Designing a minibinder against a cytidyltransferase-like protein

The surface this binder covers has a helix bearing aromatic and charged side chains, a strand with accessible backbone, and neighboring loops. It belongs to a cytidyltransferase-like domain-containing protein from Candidatus Woesebacteria. All structures here are models, and the effects on binding are computed estimates that no experiment has checked.

The target sequence is: MAPEYEYVNTENKKICPVEEIASIITEAKKQGEKVGLITGCFDILHKGHIDLFRQAKQNVDILVVGIDRDETARLKGSQRPVNDIASRCEALAELMSVDLVFPMPFTLQEYTSSVENIALFEDLTKKIKPDCLITNPISDDFWEEKFDRAKKLGIDFIGLSSPRPTSSTSIAEKIQKEF

The starting binder is: MVEALKKRIEEIISDGDYSPEEISEAVSDLVEEVFRATKDDDEPSEELKKMLSVVIKMLRELKRRNQ

Predicted starting complex, target first:
């Protein structure tokens, strides 16, 4: 059963299943375009995310963002995600700096760098074949895994950070305290 | 190379006047330099990556304290 393949956004051309992304990237690289890959949850969008995507886009011709499924995001807390995967994909697709968005074609059993999870992301990266992996190592708990993956696969790793980073968790905590 | 990176890290840490913005820029440069340095060499790259991991954890803590 492959329920991930049923999420196809017919109204936004930036949102594609991963197989279609891989095909687009193959053609773009033949034309000499540099492709970057960011992956994450991106539940409550904030300025730190916007700065990351803007800086990432300055380093590549095409910025591709993979978004965690709801089941994976739920591992971060029982009330997560605040926004479902369709909403998160649509929000990112509206950003000028984000060229392509895909929902992850898998869920995780645990929110860790297990051997199984590492293999899933490695297979994903081999399928998409980006020129670089991009993240903010200050806010991304999995930056080391991404660093190791880039080295293993012979692609670039770009660590970006923004001044005064904000997180979805920090925003949620402030909202709770208002009540 | 490792010694140059170690000295840069020590200077950033020992000078308590860095702003969160300056720390963030230093981390981006450091990550790029470490990744470039480790691309072709496994033994030095493991030590250097561990140093980078320690630095990032320290900078996360420093930024947390300054908020």
């Amino acid at each position: 059963m492959a329920p991930e393949y049923e999420y196809v956004n017919t109204e936004n051309k930036k949102i594609c299943p991963v197989e279609e992304i891989a095909s687009i990237i193959t053609e773009a690289k033949k034309q000499g375009e540099k492709v970057g890959l960011i992956t994450g949850c991106f539940d409550i969008l904030h300025k730190g995310h916007i700065d990351l995507f803007r800086q990432a886009k300055q380093n590549v011709d095409i910025l591709v963002v993979g978004i965690d499924r709801d089941e994976t995001a739920r591992l971060k807390g029982s009330q997560r995600p605040v926004n479902d995967i369709a909403s998160r994909c649509e929000a990112l697709a509206e950003l000028m700096s984000v060229d392509l968005v895909f929902p992850m074609p898998f869920t995780l059993q645990e929110y860790t760098s297990s051997v199984e999870n590492i293999a899933l992301f490695e297979d994903l990266t081999k399928k998409i074949k980006p020129d670089c992996l991009i993240t903010n190592p200050i806010s991304d708990d999995f930056w080391e895994e991404k660093f190791d993956r880039a080295k293993k696969l012979g692609i670039d790793f770009i660590g970006l950070s923004s001044p005064r980073p904000t997180s979805s968790t920090s925003i949620a905590e402030k909202i709770q305290k208002e009540f | 190379m490792v010694e140059a990176l170690k000295k840069r890290i020590e200077e950033i840490i020992s000078d308590g006047d860095y702003s969160p913005e300056e720390i963030s820029e230093a981390v981006s440069d450091l990550v790029e330099e470490v990744f470039r340095a480790t691309k072709d060499d496994d033994e030095p790259s493991e030590e250097l990556k561990k140093m980078l991991s320690v630095v990032i954890k320290m900078l996360r803590e420093l930024k947390r304290r300054n908020q």

The binder has 67 residues and meets the target mainly through its second and third helices. Any residue numbered above 67 is the target's. Each variant is compared with the current lead, the best design so far.

What happens when p.Val31Asn puts an amide in the binder's second helix? The change is predicted to be harmful. Val31 rests against the target's Phe157 and Gly159, whereas the variant has no reliable placement. A polar group probably fits poorly in this nonpolar spot.

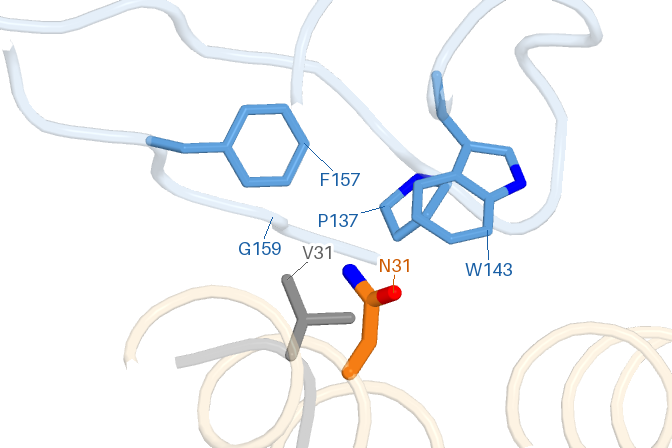
Binder change p.Val31Asn is overlaid on the earlier pose, with the old side chain gray, the new one orange, and target Pro137, Trp143, Phe157 and Gly159 blue. Each close-up shows one of several predicted models, with close polar atoms joined by dashes; only those that persist from model to model count as bonds in the text.

How does p.Glu43Thr, which removes a negative charge from a binder loop, fare? It is predicted to be helpful, and this variant becomes the current lead. Neither residue touches the target steadily, so direct contacts do not explain the gain. Elsewhere, binder Ser24 gains a hydrogen bond to the Ser162 backbone, and Lys49 meets Trp143.

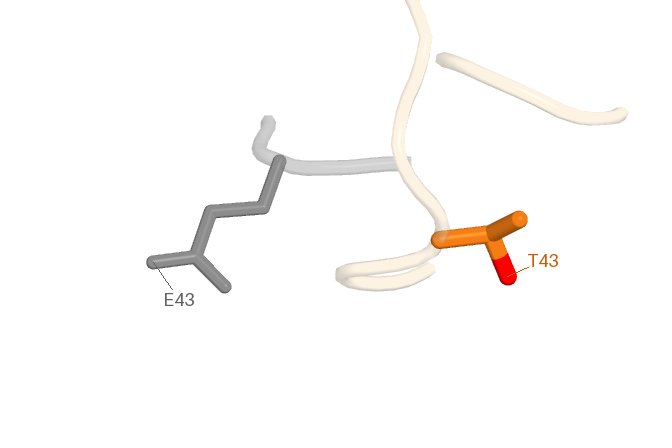
The change p.Glu43Thr is shown with the old binder laid onto the new pose.

What about p.Phe35Leu in the second helix? This is predicted to be harmful. The ring lies among target Phe147, Ala150, Lys151, Ile155, Asp156 and Phe157, while leucine meets Gly159 and Leu160 in a different binding arrangement. Hydrophobicity alone seems insufficient to span the target's helix and strand.

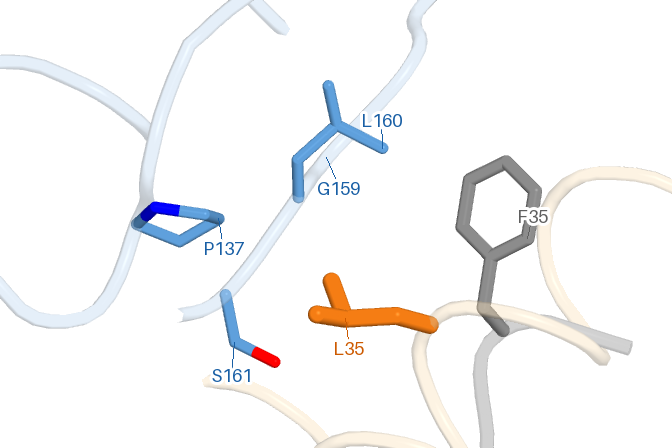
Target Pro137, Gly159, Leu160 and Ser161 accompany p.Phe35Leu in the new pose.

Does removing a hydroxyl from the third helix with p.Ser53Ala matter? The change is predicted to be harmless, but brings no clear gain and is not kept. Serine only grazes target Trp143 and Glu144 in the current lead, and alanine sits against Trp143, suggesting the hydroxyl is dispensable.

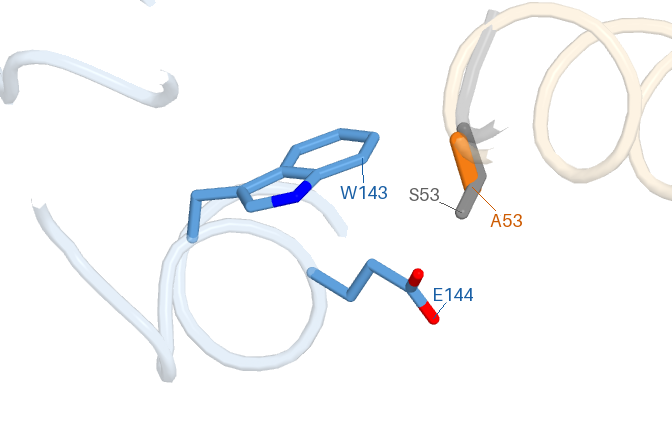
The change p.Ser53Ala appears beside target Trp143 and Glu144.

What does a larger side chain in the second helix, p.Val27Phe, do? It is predicted to be harmful. Phenylalanine keeps valine's contacts with target Ile138 and Ser161 and adds Pro137, while binder Thr38 settles against Lys151. These additions do not explain the setback, though the ring may be awkward to accommodate.

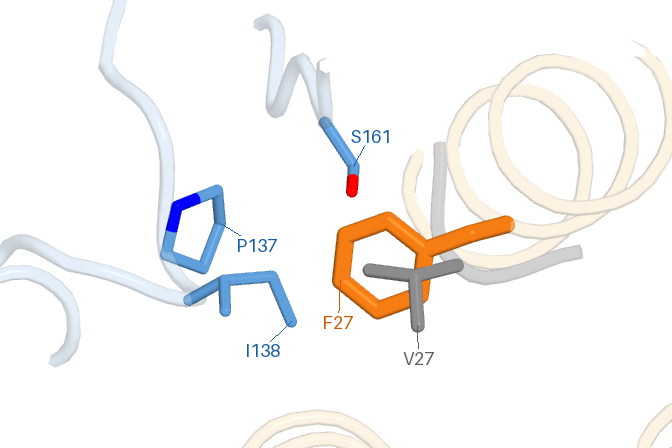
Target Pro137, Ile138 and Ser161 are drawn around p.Val27Phe.

And if p.Phe35Arg trades a ring for a positive charge? The trade is predicted to be very harmful. The contacts running from target Phe147 to Phe157 give way to an uncertain placement. Taken with the leucine result, this suggests the site prefers a broad aromatic surface and especially dislikes a buried charge.

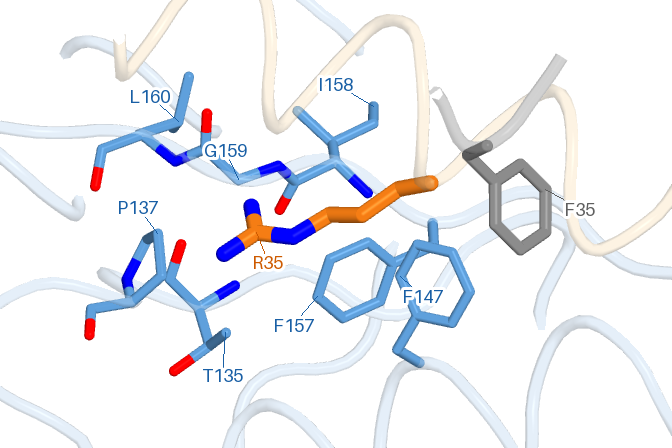
Overlaid on the earlier pose, p.Phe35Arg appears with target residues including Pro137, Phe147 and Phe157.

How does the second helix take p.Ser28Val? This is predicted to be very harmful. Serine hydrogen-bonds to the backbone of target Gly159 and Ser161 and to the Ser161 side chain. Valine has no hydroxyl to offer and is bulkier, which may be why the variant finds no dependable position.

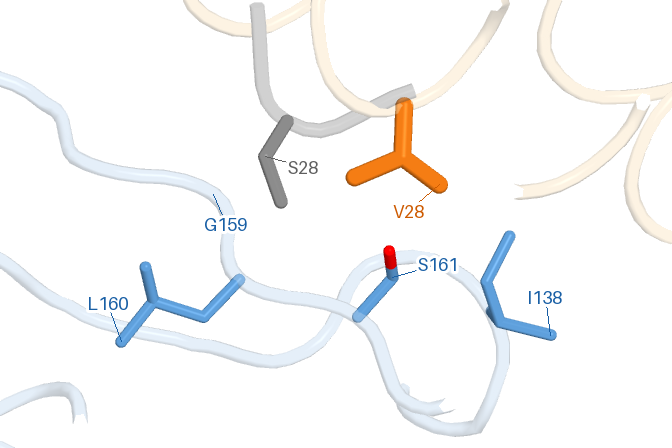
The earlier pose frames p.Ser28Val with target Ile138, Gly159, Leu160 and Ser161.

What follows from shortening a third-helix side chain with p.Arg60Ala? The result is predicted to be harmful. Arginine hydrogen-bonds to the backbone of target Pro137, Ile138 and Asp140, leans on Ile138, and forms a salt bridge with Asp141. Alanine retains only the packing against Ile138, and a new contact between binder Ser24 and Ser161 apparently cannot compensate.

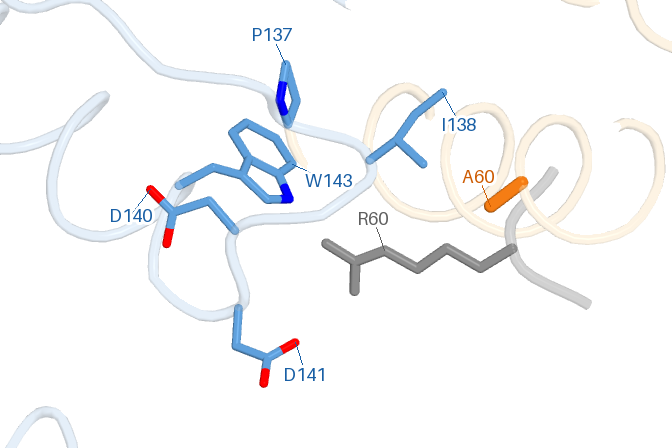
Target Pro137, Ile138, Asp140, Asp141 and Trp143 are shown with p.Arg60Ala.

What if p.Lys63Glu reverses a charge late in the third helix? The reversal is predicted to be harmless, leaving the current lead in place. Lysine rests on target Pro165, while glutamate skims Ile138 and Ser162 through Arg164. Binder Lys49 gains contact with Glu144, but Ser24, Val31 and Arg60 each give up some contact, with little net effect.

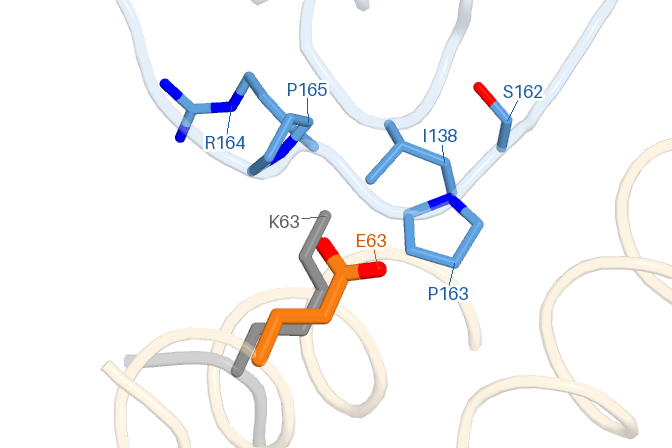
The change p.Lys63Glu is drawn with target Ile138 and Ser162 through Pro165.

How about a longer polar residue in the second helix, p.Thr38Gln? It is predicted to be harmless and is not carried forward. Threonine only brushes target Phe147 and Lys151, whereas glutamine presses against both and makes a backbone hydrogen bond to Lys151. Losing binder Ser45's bond to Lys151 and Lys49's contact with Trp143 may offset this.

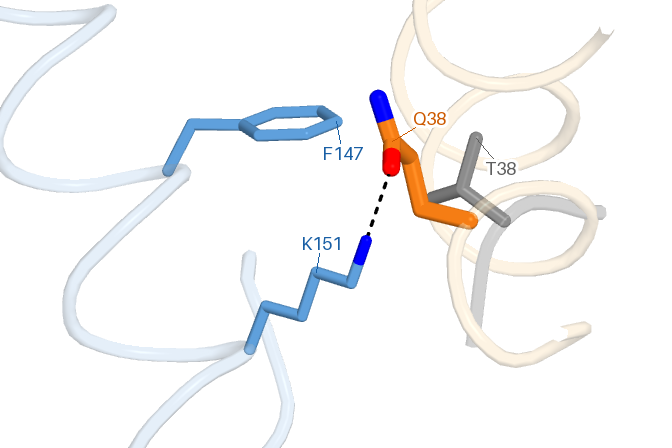
Target Phe147 and Lys151 appear beside p.Thr38Gln.

What does p.Val31Asn do now that the binder carries Thr43? Here it is predicted to be very harmful. Valine's packing against target Phe157 and Gly159 becomes faint contact with Gly159, Leu160 and Ser161. The binder shifts, and although Phe35 reaches Ile158, Ser24 loses its hydrogen bonds and Val27 leaves Ile138. Both attempts suggest this position should stay nonpolar.

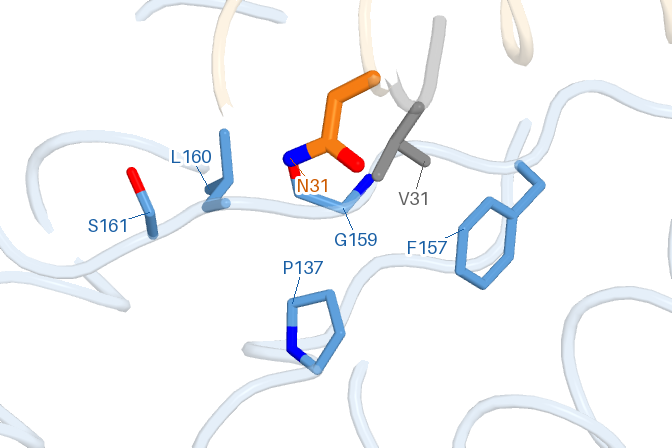
The change p.Val31Asn is shown among target Pro137, Phe157, Gly159, Leu160 and Ser161.

What comes of placing an aromatic ring in the third helix with p.Arg60Trp? The change is predicted to be very harmful. Arginine's bonds to the target loop from Pro137 to Asp141 are replaced by no convincing arrangement at all. Like alanine, tryptophan lacks the positive charge, and its rigid bulk may account for the larger penalty.

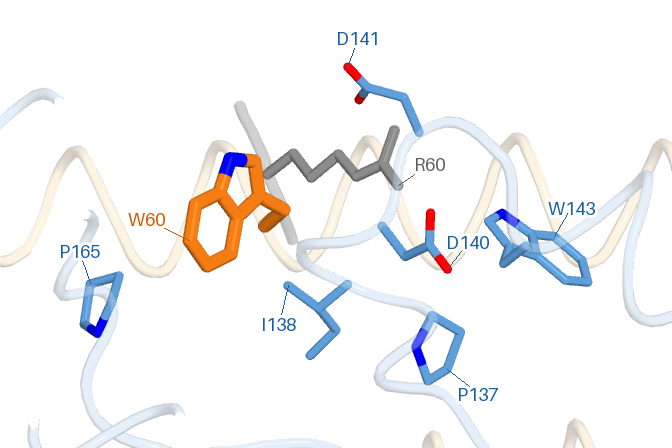
On the earlier pose, p.Arg60Trp appears with target residues including Pro137, Ile138, Asp140 and Asp141.

How does p.Ser24Ile, early in the second helix, turn out? It is predicted to be very harmful. Serine makes hydrogen bonds with target Ser161 and Ser162, but isoleucine holds no lasting contact. The binder moves, losing Ser28's bonds to the target backbone and Val27's contact with Ile138, while its Leu5 and Arg8 reach Phe179 and Glu178. A small residue probably allows the close approach needed here.

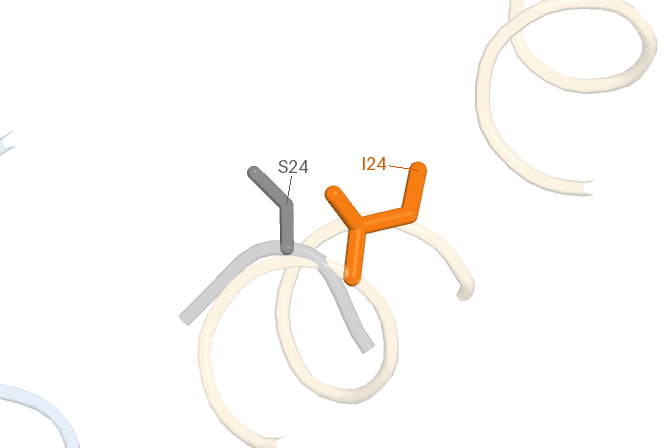
The old binder is laid onto the new pose to show p.Ser24Ile.

What is the effect of p.Lys39Ile at the end of that helix? This is predicted to be very harmful. Lysine forms a salt bridge with target Asp156, and the variant cannot be placed with confidence. The charge pair may help locate this end of the binder.

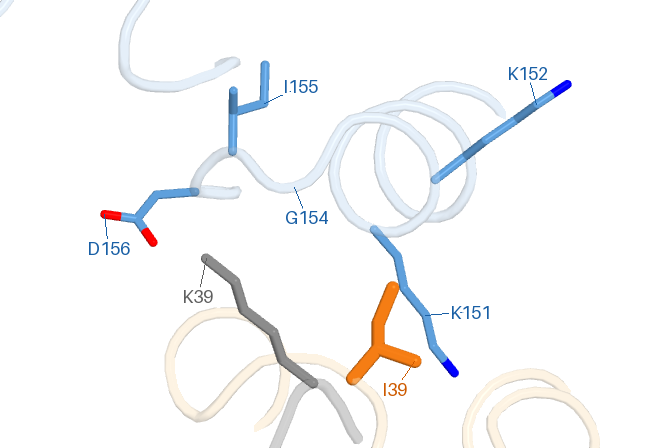
Target Lys151, Lys152 and Gly154 through Asp156 accompany p.Lys39Ile on the earlier pose.

And next door, what of p.Thr38Ile? The change is predicted to be very harmful. Threonine's light touch on target Phe147 and Lys151 hardly explains why the variant lacks a reliable placement. Since glutamine is tolerated, polarity may matter more here than size.

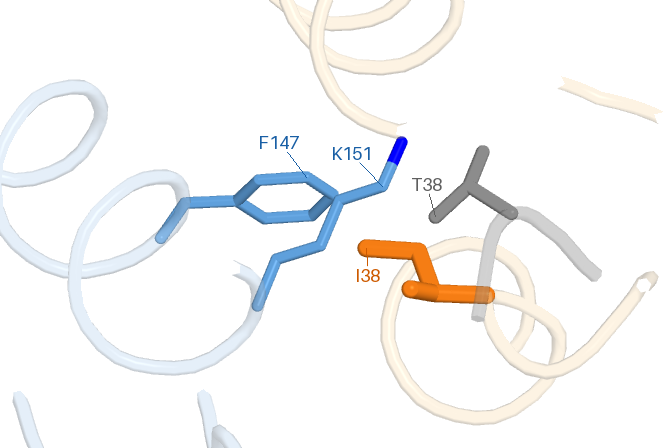
The change p.Thr38Ile is overlaid on the earlier pose near target Phe147 and Lys151.

How does the third helix respond to p.Lys49Tyr? The swap is predicted to be very harmful. Lysine lies against target Trp143 and Phe147 and pairs its charge with Asp148, while the tyrosine variant settles into no clear position. Lysine's flexible hydrocarbon stem and charged tip seem to suit this mixed surface.

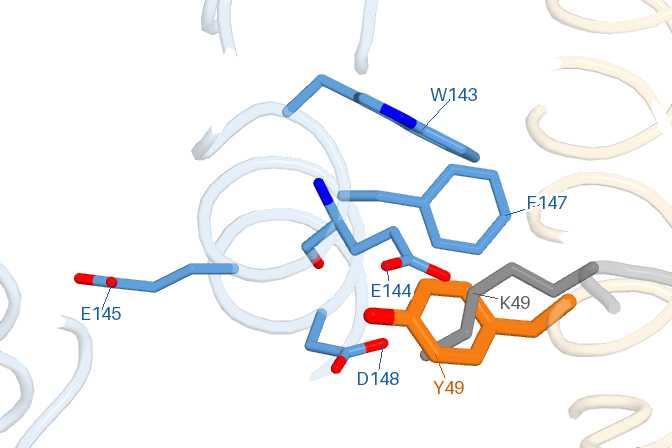
Target Trp143, Glu144, Glu145, Phe147 and Asp148 are drawn with p.Lys49Tyr on the earlier pose.

Does moving a side-chain branch in the same helix, p.Leu52Ile, make a difference? It is predicted to be helpful, and Ile52 joins Thr43 in the current lead. Both isomers touch target Trp143. Binder Val27 and Val31 now reach Pro137, and Val31 exchanges Gly159 for Trp143, while Arg60 loses its bond to Pro137 and its packing against Ile138. The benefit may come from this repacking of neighbors.

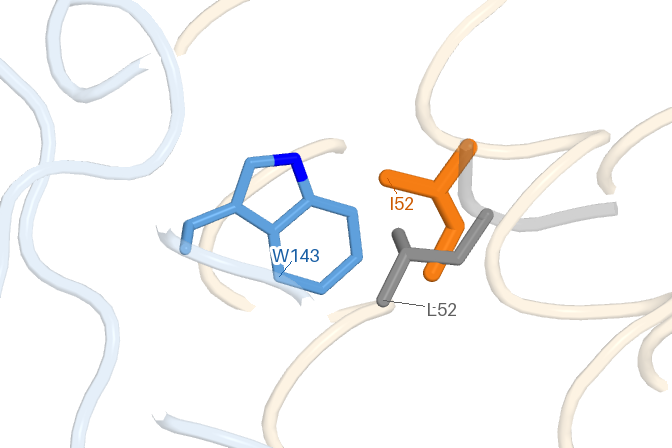
The change p.Leu52Ile appears beside target Trp143.

What happens when p.Asp41Ile makes a charged binder loop residue nonpolar? The change is predicted to be very helpful and is kept. Aspartate scarcely reaches target Lys151, whereas Ile41 hydrogen-bonds to it through its backbone. The binder shifts, bringing Ser24 against Pro163 and Arg164 and Ser28 against Pro163, while Val27 leaves Pro137 and Val31 leaves Trp143 and Phe157. Because the new bond uses backbone, the side chain may act indirectly by reshaping the loop.

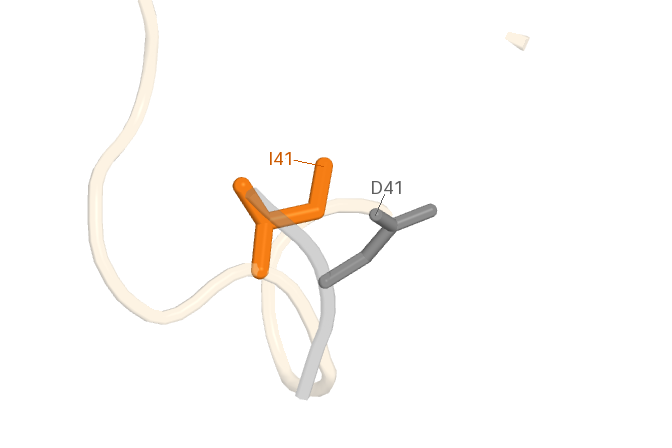
The change p.Asp41Ile is shown with the old binder superimposed on the new pose.

The best design carries p.Glu43Thr, p.Leu52Ile and p.Asp41Ile, and is predicted to be far better than the start, with a confidently modeled interface. Its sequence is: MVEALKKRIEEIISDGDYSPEEISEAVSDLVEEVFRATKDIDTPSEELKKMISVVIKMLRELKRRNQ

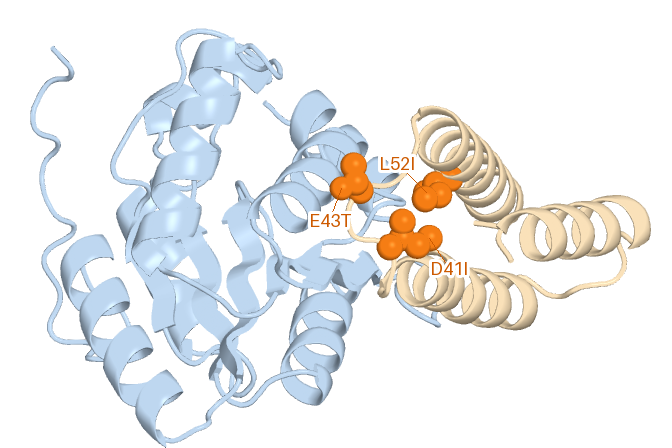
The final complex shows the target in pale blue, the binder in pale orange, and side chains that differ from the start as orange spheres.

Against this target, the predictions favor a nonpolar center on the binder: aromatic Phe35 against Trp143, Phe147 and Phe157, compact Val27 and Val31 near Ile138, and Ile52 and Ile56 on Trp143. Around it they favor small serines at 24 and 28, Arg60 for the loop backbone and Asp141, and Lys49 for Phe147 and Asp148. Lys39 is preferred to isoleucine, although its salt bridge is absent from the final model. The binder loop does better with Ile41 and Thr43 than with the original acids, while position 38 tolerates glutamine, 53 alanine and 63 glutamate. The predictions argue against bulkier hydrophobic residues at 24, 27, 28 and 38, asparagine at 31, losing the ring at 35, and removing the positive charges at 39, 49 and 60.